Reading side-chain changes in a minibinder against a bacterial DUF192 protein

Target, a bacterial DUF192 domain-containing protein: MTKQIFGLWLTLLSIAACAAPAQLDFPQAQLQIAGSRIVVQLADTPELRERGLMFQQSADPGMLLLYPAPRMISLWMRNTDLSLDVAFIDEQWQIMSIKPLQPLDETPVSAPAAAIAALEMPRGWFAERQIKAGDKLQLLK

Starting binder, 63 residues: DIFEAGKNYAKNYFLAKFPGATLLDIYAWEEKDKDGEERTYFRLLLKTPDGKEFPVLAEDLAR

Backbone model:
Amino acid sequence: MTKQIFGLWLTLLSIAACAAPAQLDFPQAQLQIAGSRIVVQLADTPELRERGLMFQQSADPGMLLLYPAPRMISLWMRNTDLSLDVAFIDEQWQIMSIKPLQPLDETPVSAPAAAIAALEMPRGWFAERQIKAGDKLQLLK
Amino acid sequence: DIFEAGKNYAKNYFLAKFPGATLLDIYAWEEKDKDGEERTYFRLLLKTPDGKEFPVLAEDLAR
Repeated sequence: MTKQIFGLWLTLLSIAACAAPAQLDFPQAQLQIAGSRIVVQLADTPELRERGLMFQQSADPGMLLLYPAPRMISLWMRNTDLSLDVAFIDEQWQIMSIKPLQPLDETPVSAPAAAIAALEMPRGWFAERQIKAGDKLQLLK
Repeated sequence: DIFEAGKNYAKNYFLAKFPGATLLDIYAWEEKDKDGEERTYFRLLLKTPDGKEFPVLAEDLAR
């Protein structure tokens, strides 16, 4: 005379649903860099820039944060469990500096001067391609 | 909404500039420019007849 226990498992499944925020749809952008064309996610509005790569499972294909005018850019890795490098880009579309971004580290990482964009790529992406400060990019239509 | 007139102007301008394109989305916001002045910006997502999607970032130059 024994039955009954199968109902307990359904309660465990409902707890996992509280962690995921609404997904945002990022448009894509094409960049010309180091003689190659690449496609990345584009964050060109305040809402998209604030979300960034938060909650994404992969850094591929990367992300361009784009501003309408130059400003001091500071980035953090809150809710971003990815290993990234970031290139800060000036108004002439030259790379100013390339800095690492550590997974989940909320310490701000800043551009060295006013910038119009930040390009976030998987850790090592720039180094593998010999891309460094002073190199130029072009945002393609 | 307060951006509706500006959005309509931007839609008409860019749809004429890209014949055959369709508008997928348009978003407007205010943000400070390099001189600290509040400016209105629009982002349009357009689709060409061959299926390519691209963003256009525009500044409201009216007034």

The site to keep in mind on the target includes Leu42, Asp44 and Thr45, a helical stretch carrying Pro46 and Arg49, and the run from Leu66 through Pro68 to Arg71. It also takes in Pro27 to Gln30, Glu91 and the C-terminal Leu139 to Lys141. All structures and binding effects here come from computation, and none has been measured.

Each trial is compared with the working design, meaning the best one so far. At first that is the starting binder, which has no reliably predicted placement on the target.

Trial 1 adds F18V in a binder loop, K32Q in the first strand and L57R in the third, which should make binding weaker. The changes shrink an aromatic side chain, remove one positive charge and put another in place of a leucine. Neither version docks convincingly, so contacts can't explain the decline. The changes are dropped.

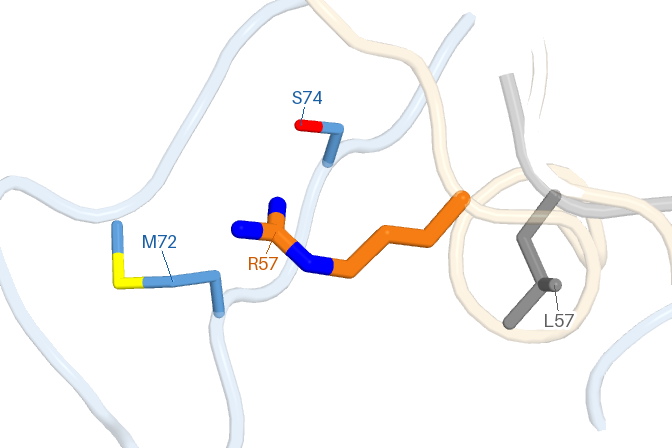
L57R near target Met72 and Ser74, with the designs superimposed, the old side chain gray, the new one orange and target residues blue. The close-ups each come from a single predicted structure, whose polar contacts are dashed; the text follows the consensus of the predictions, so the two can differ.

Trial 2, R43L in the second strand, is worth a look because it is predicted to impair binding. Leucine gives up arginine's charge and reach, but with both placements uncertain I can't point to a lost partner. Arg43 stays.

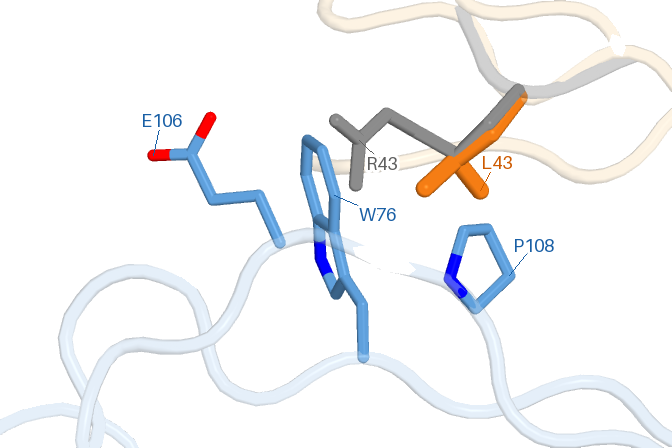
R43L near target Trp76, Glu106 and Pro108, with the designs superimposed.

Trial 3 combines E31D in the first strand, K34V in the following loop and R43Y. As far as predicted binding goes, the set is detrimental. It shortens an acid and removes two positive charges, again without a dependable pose to interpret. None of it is kept.

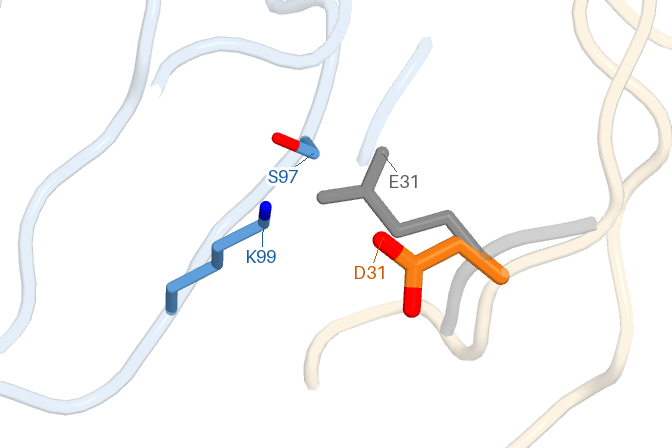
E31D near target Ser97 and Lys99, with the designs superimposed.

In trial 4, adding Y41W and R43Y to the second strand should weaken binding. The larger rings give the binder no settled position. Every variant so far that replaces Arg43 has done worse, which hints that it is useful, though only trial 2 changes it alone. The starting binder remains the working design.

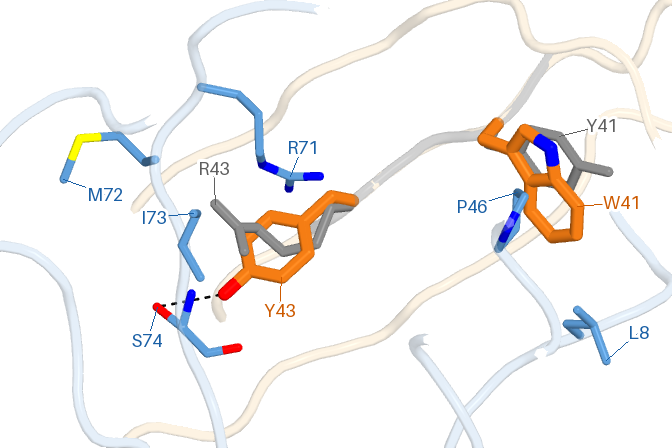
Y41W and R43Y near target Pro46 and Arg71 to Ser74, with the designs superimposed.

Trial 5 is W29F, in the first strand, and it doesn't appreciably move predicted binding. Phenylalanine is a smaller aromatic without tryptophan's ring NH. The docking is uncertain with either one, so Trp29 stays for now.

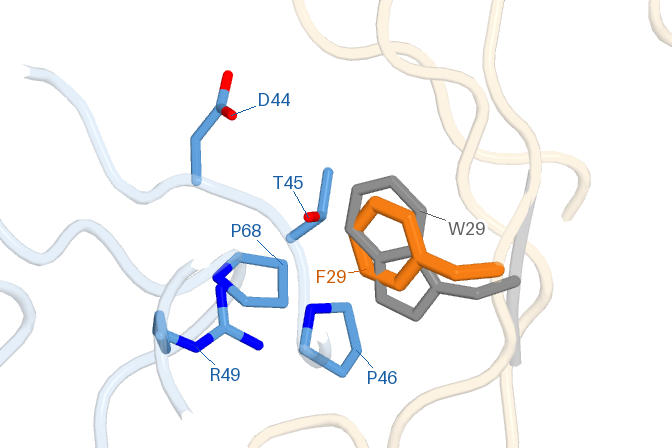
W29F near target Asp44, Thr45, Pro46, Arg49 and Pro68.

Trial 6 pairs K34R with L57F, and for predicted binding the pair is strongly beneficial. The binder now has a well-defined pose. Its Phe57 rests against target Asp44, Leu66, Tyr67 and Pro68, while its Arg34 makes no consistent contact. A broad, rigid ring plausibly fills this largely nonpolar patch better than leucine. That makes Phe57 the likelier cause, although the changes are not tested separately. Both go into the working design.

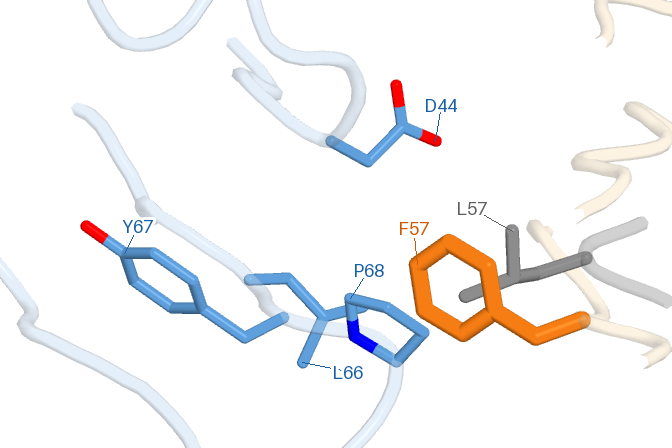
L57F with target Asp44, Leu66, Tyr67 and Pro68.

In trial 7, adding E53Q and F57Y to the third strand should make binding much weaker. Binder Glu53 only grazes target Gln28, Ala29 and Leu140, whereas Phe57 is well seated, and the variant loses its defined pose altogether. Tyrosine's hydroxyl may lack room or a hydrogen-bonding partner in that patch, but removing the Glu53 charge could also matter. Neither change is kept.

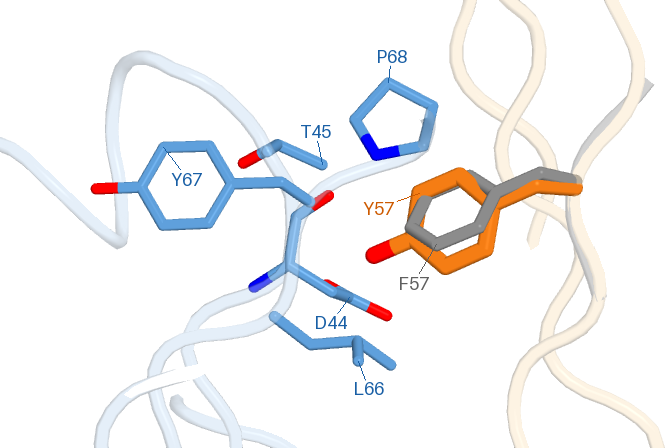
F57Y near target Asp44, Thr45, Leu66, Tyr67 and Pro68, overlaid on the working design's pose.

Trial 8 takes another look at W29F, which this time is predicted to improve binding. Both rings lie against target Pro46 and Pro68, and proline's ring is a good partner for an aromatic face. The new contacts appear elsewhere: binder Phe18 meets target Lys141, binder Glu31 meets Pro68, and binder Arg34 meets Pro70. My reading is that the smaller ring lets the binder settle closer. That would only help once there is a pose to refine, which fits the flat result in trial 5. Phe29 is carried forward.

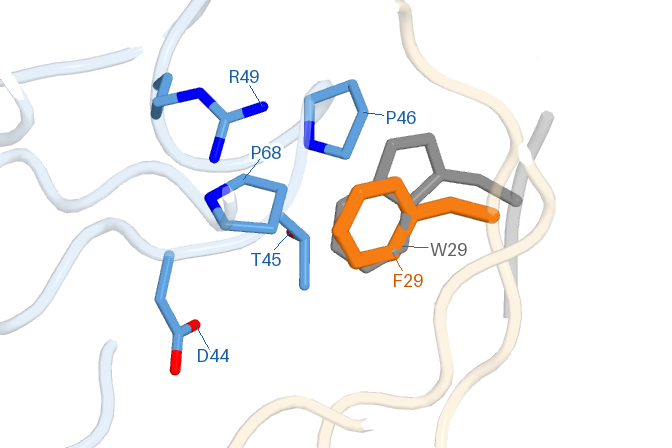
W29F with target Pro46 and Pro68, alongside Asp44, Thr45 and Arg49.

Trial 9 makes F29L and R43K. As far as modelled binding goes, this is severely detrimental. In the working design, Phe29 covers target Pro46 and Pro68, and Arg43 lies against target Asp44 and forms a salt bridge with it. The variant has no trustworthy placement. Leucine lacks the flat face, and lysine keeps the charge but not arginine's planar, multipoint hydrogen bonding. Either loss could be responsible, and both changes are discarded.

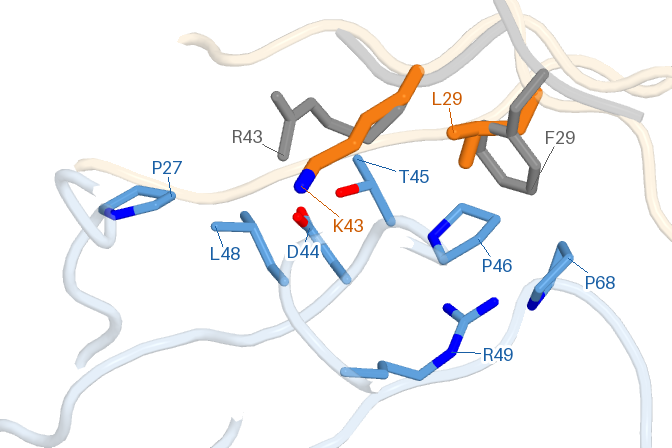
F29L and R43K near target Asp44, Pro46 and Pro68, overlaid on the working design's pose.

In trial 10, adding Y41L alone should make binding far weaker. Binder Tyr41 sits against target Pro68, and with leucine the binder no longer docks in a definite way. Being hydrophobic is apparently not enough here. The ring probably supplies a shape that suits the proline, and it may also support the binder's own sheet. Tyr41 stays.

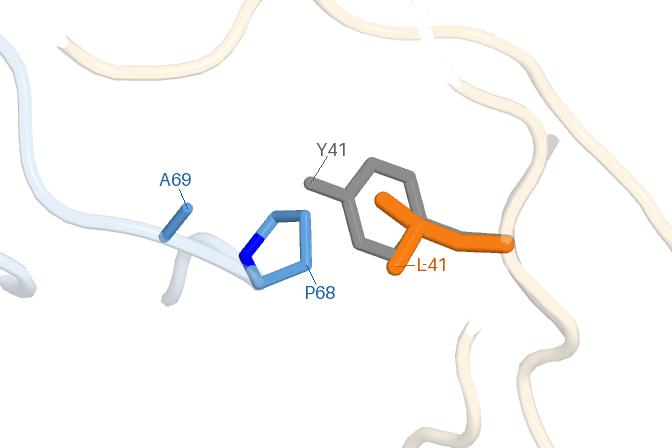
Y41L near target Pro68 and Ala69, overlaid on the working design's pose.

Trial 11, E31D, is worth a look because it leaves predicted binding about where it is. Binder Glu31 forms salt bridges with target Arg49 and Arg71 and also packs against Pro68 and Arg71. Aspartate keeps the charge pairing and the Pro68 contact, giving up only the packing on Arg71. The flexible arginines can presumably accommodate a shorter acid. With nothing gained, Glu31 remains.

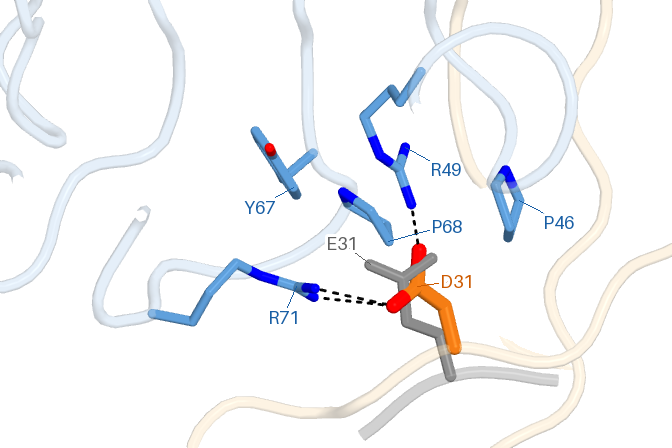
E31D with target Arg49, Pro68 and Arg71.

Trial 12 repeats E31D along with A5E in the binder's helix. For predicted binding, the combination is neutral. Asp31 behaves as before, and neither alanine nor glutamate at position 5 has a lasting contact with the target, so the extra charge has no evident partner. The working design is unchanged.

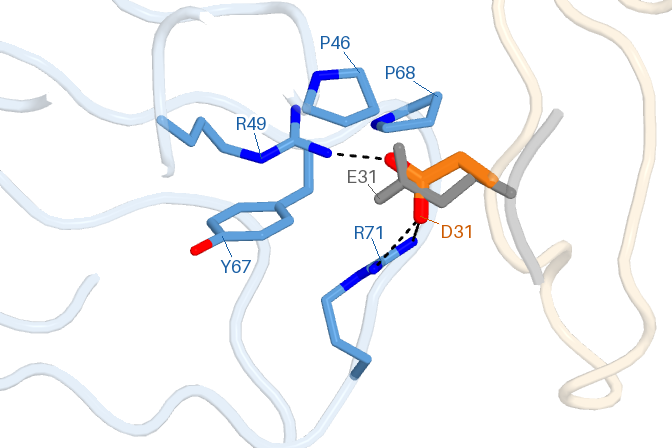
E31D near target Pro46, Arg49, Tyr67, Pro68 and Arg71.

In trial 13, adding F18Y, Y27H in the first strand and T48S in the second should weaken binding sharply. Beforehand, binder Phe18 lies against target Lys141, binder Tyr27 lies against target Thr45, and binder Thr48 has no regular contact. Afterwards the placement is unreliable. Making two contacting rings more polar, and one of them smaller, is a plausible cause, but the effects can't be separated. The set is dropped.

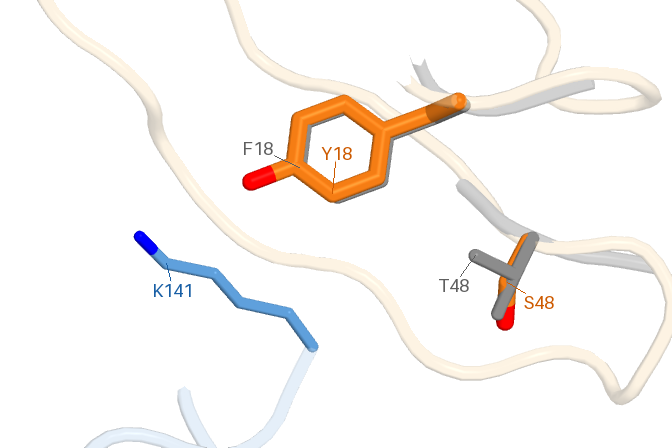
F18Y and T48S near target Lys141, overlaid on the working design's pose.

Trial 14 combines T48S, K52I in the third strand and L61E in the binder's tail, and the set is predicted to improve binding. Binder Ser48 just brushes target Lys141, and position 61 stays clear of the target with either residue. Binder Ile52 touches the same target residues as the lysine it replaces: Gln30, Leu140 and Lys141. Isoleucine suits a strand, offers Leu140 a nonpolar partner and removes a positive charge beside Lys141. That is a reasonable explanation, though no trial isolates it. All three changes are carried forward.

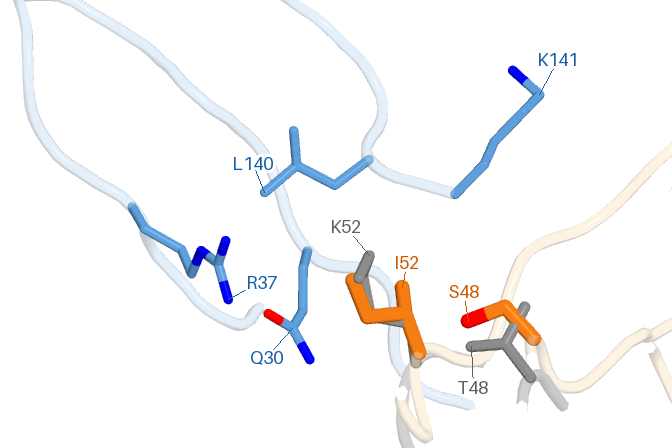
K52I and T48S with target Gln30, Arg37, Leu140 and Lys141.

Trial 15 is E31I. As far as predicted binding goes, it is highly detrimental. Isoleucine cannot replace the glutamate's salt bridges to target Arg49 and Arg71, and the defined pose disappears. Since aspartate is tolerated in this pose, the negative charge seems to matter more than the exact length. Glu31 stays.

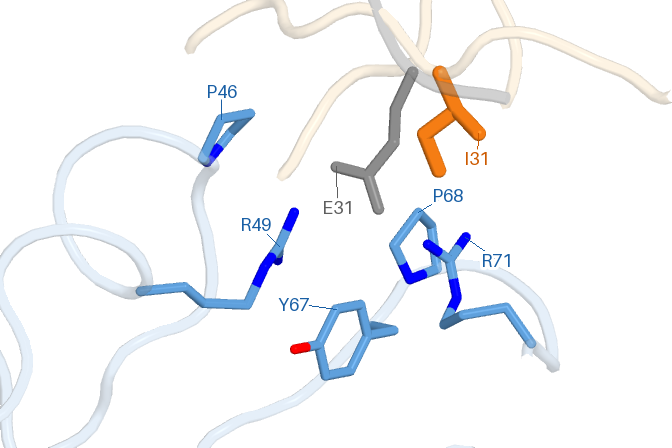
E31I near target Arg49, Pro68 and Arg71, overlaid on the working design's pose.

In trial 16, adding Y41F should make binding essentially no different. Phenylalanine rests on target Pro68 just as tyrosine does. Set beside Y41L, this suggests that the ring does the work and the hydroxyl is dispensable. The working design keeps Tyr41.

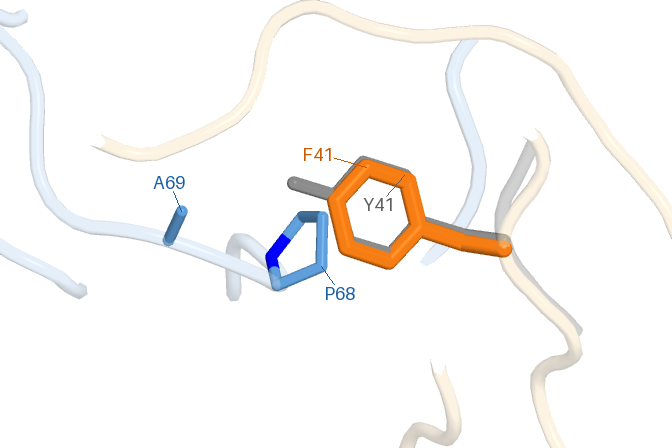
Y41F with target Pro68 and Ala69.

Trial 17 brings together E30Q, L45Y and F54Y, one in each strand, and they are predicted to impair binding badly. The binder's new Gln30 skims target Pro46, where the glutamate has no stable contact. At binder position 45, leucine's packing on target Pro27 gives way to a hydrogen bond from tyrosine to the backbone of target Gln28. Binder Tyr54 keeps the phenylalanine's contact with target Lys141 and adds Leu140, while binder Phe18 loses Lys141. The new contacts may not repay the lost packing, but they don't readily explain so large a drop. These changes are not kept.

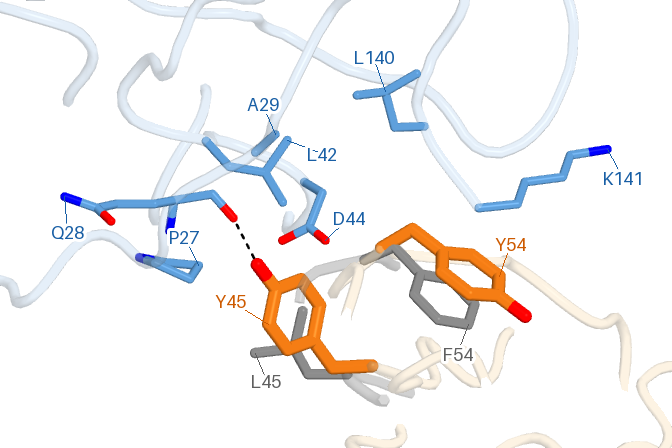
L45Y and F54Y with target Pro27, Gln28, Leu140 and Lys141.

The best design overall comes from trial 14 and carries W29F, K34R, T48S, K52I, L57F and L61E. It has a confidently modelled interface and is predicted to bind far better than the start.

Final binder: DIFEAGKNYAKNYFLAKFPGATLLDIYAFEEKDRDGEERTYFRLLLKSPDGIEFPVFAEDEAR

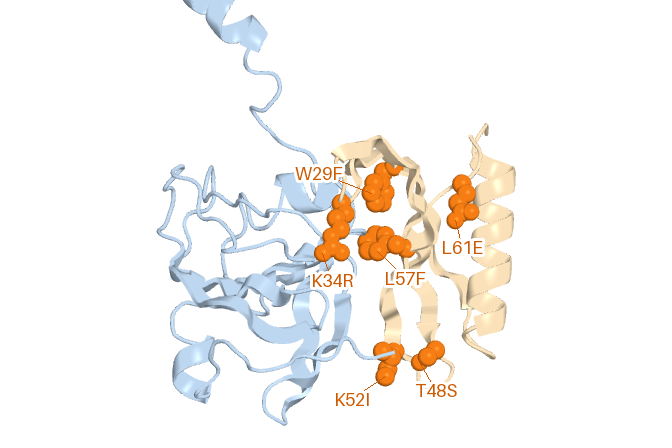
The final complex, with the target pale blue, the binder pale orange and the side chains that differ from the start as orange spheres.

For this target, the predictions favor aromatic rings gathered around Pro68. Binder Phe57 covers that proline along with Asp44, Leu66 and Tyr67, binder Phe29 spans it and Pro46, and either tyrosine or phenylalanine serves at binder position 41. They also favor complementary charges nearby: glutamate or aspartate at binder position 31 for target Arg49 and Arg71, and arginine at 43 for target Asp44. In the final model, binder Arg34 also packs on target Pro70 and pairs with Glu91, though its own contribution is untested.

The rest of the modelled interface relies on packing, with less evidence for any single position. Binder Phe18, Ile52 and Phe54 gather at target Lys141, binder Pro55 meets target Leu42, Leu66 and Leu139, binder Leu45 meets target Pro27, and binder Tyr27 meets target Thr45.

The clearest things to avoid are leucine in place of the ring at binder position 41 and a hydrophobic residue in place of the acid at 31. The predictions also argue for keeping Arg43, and for caution with leucine at 29 or tyrosine at 18, 45, 54 or 57, although those substitutions fare badly only in combinations and are never tried alone.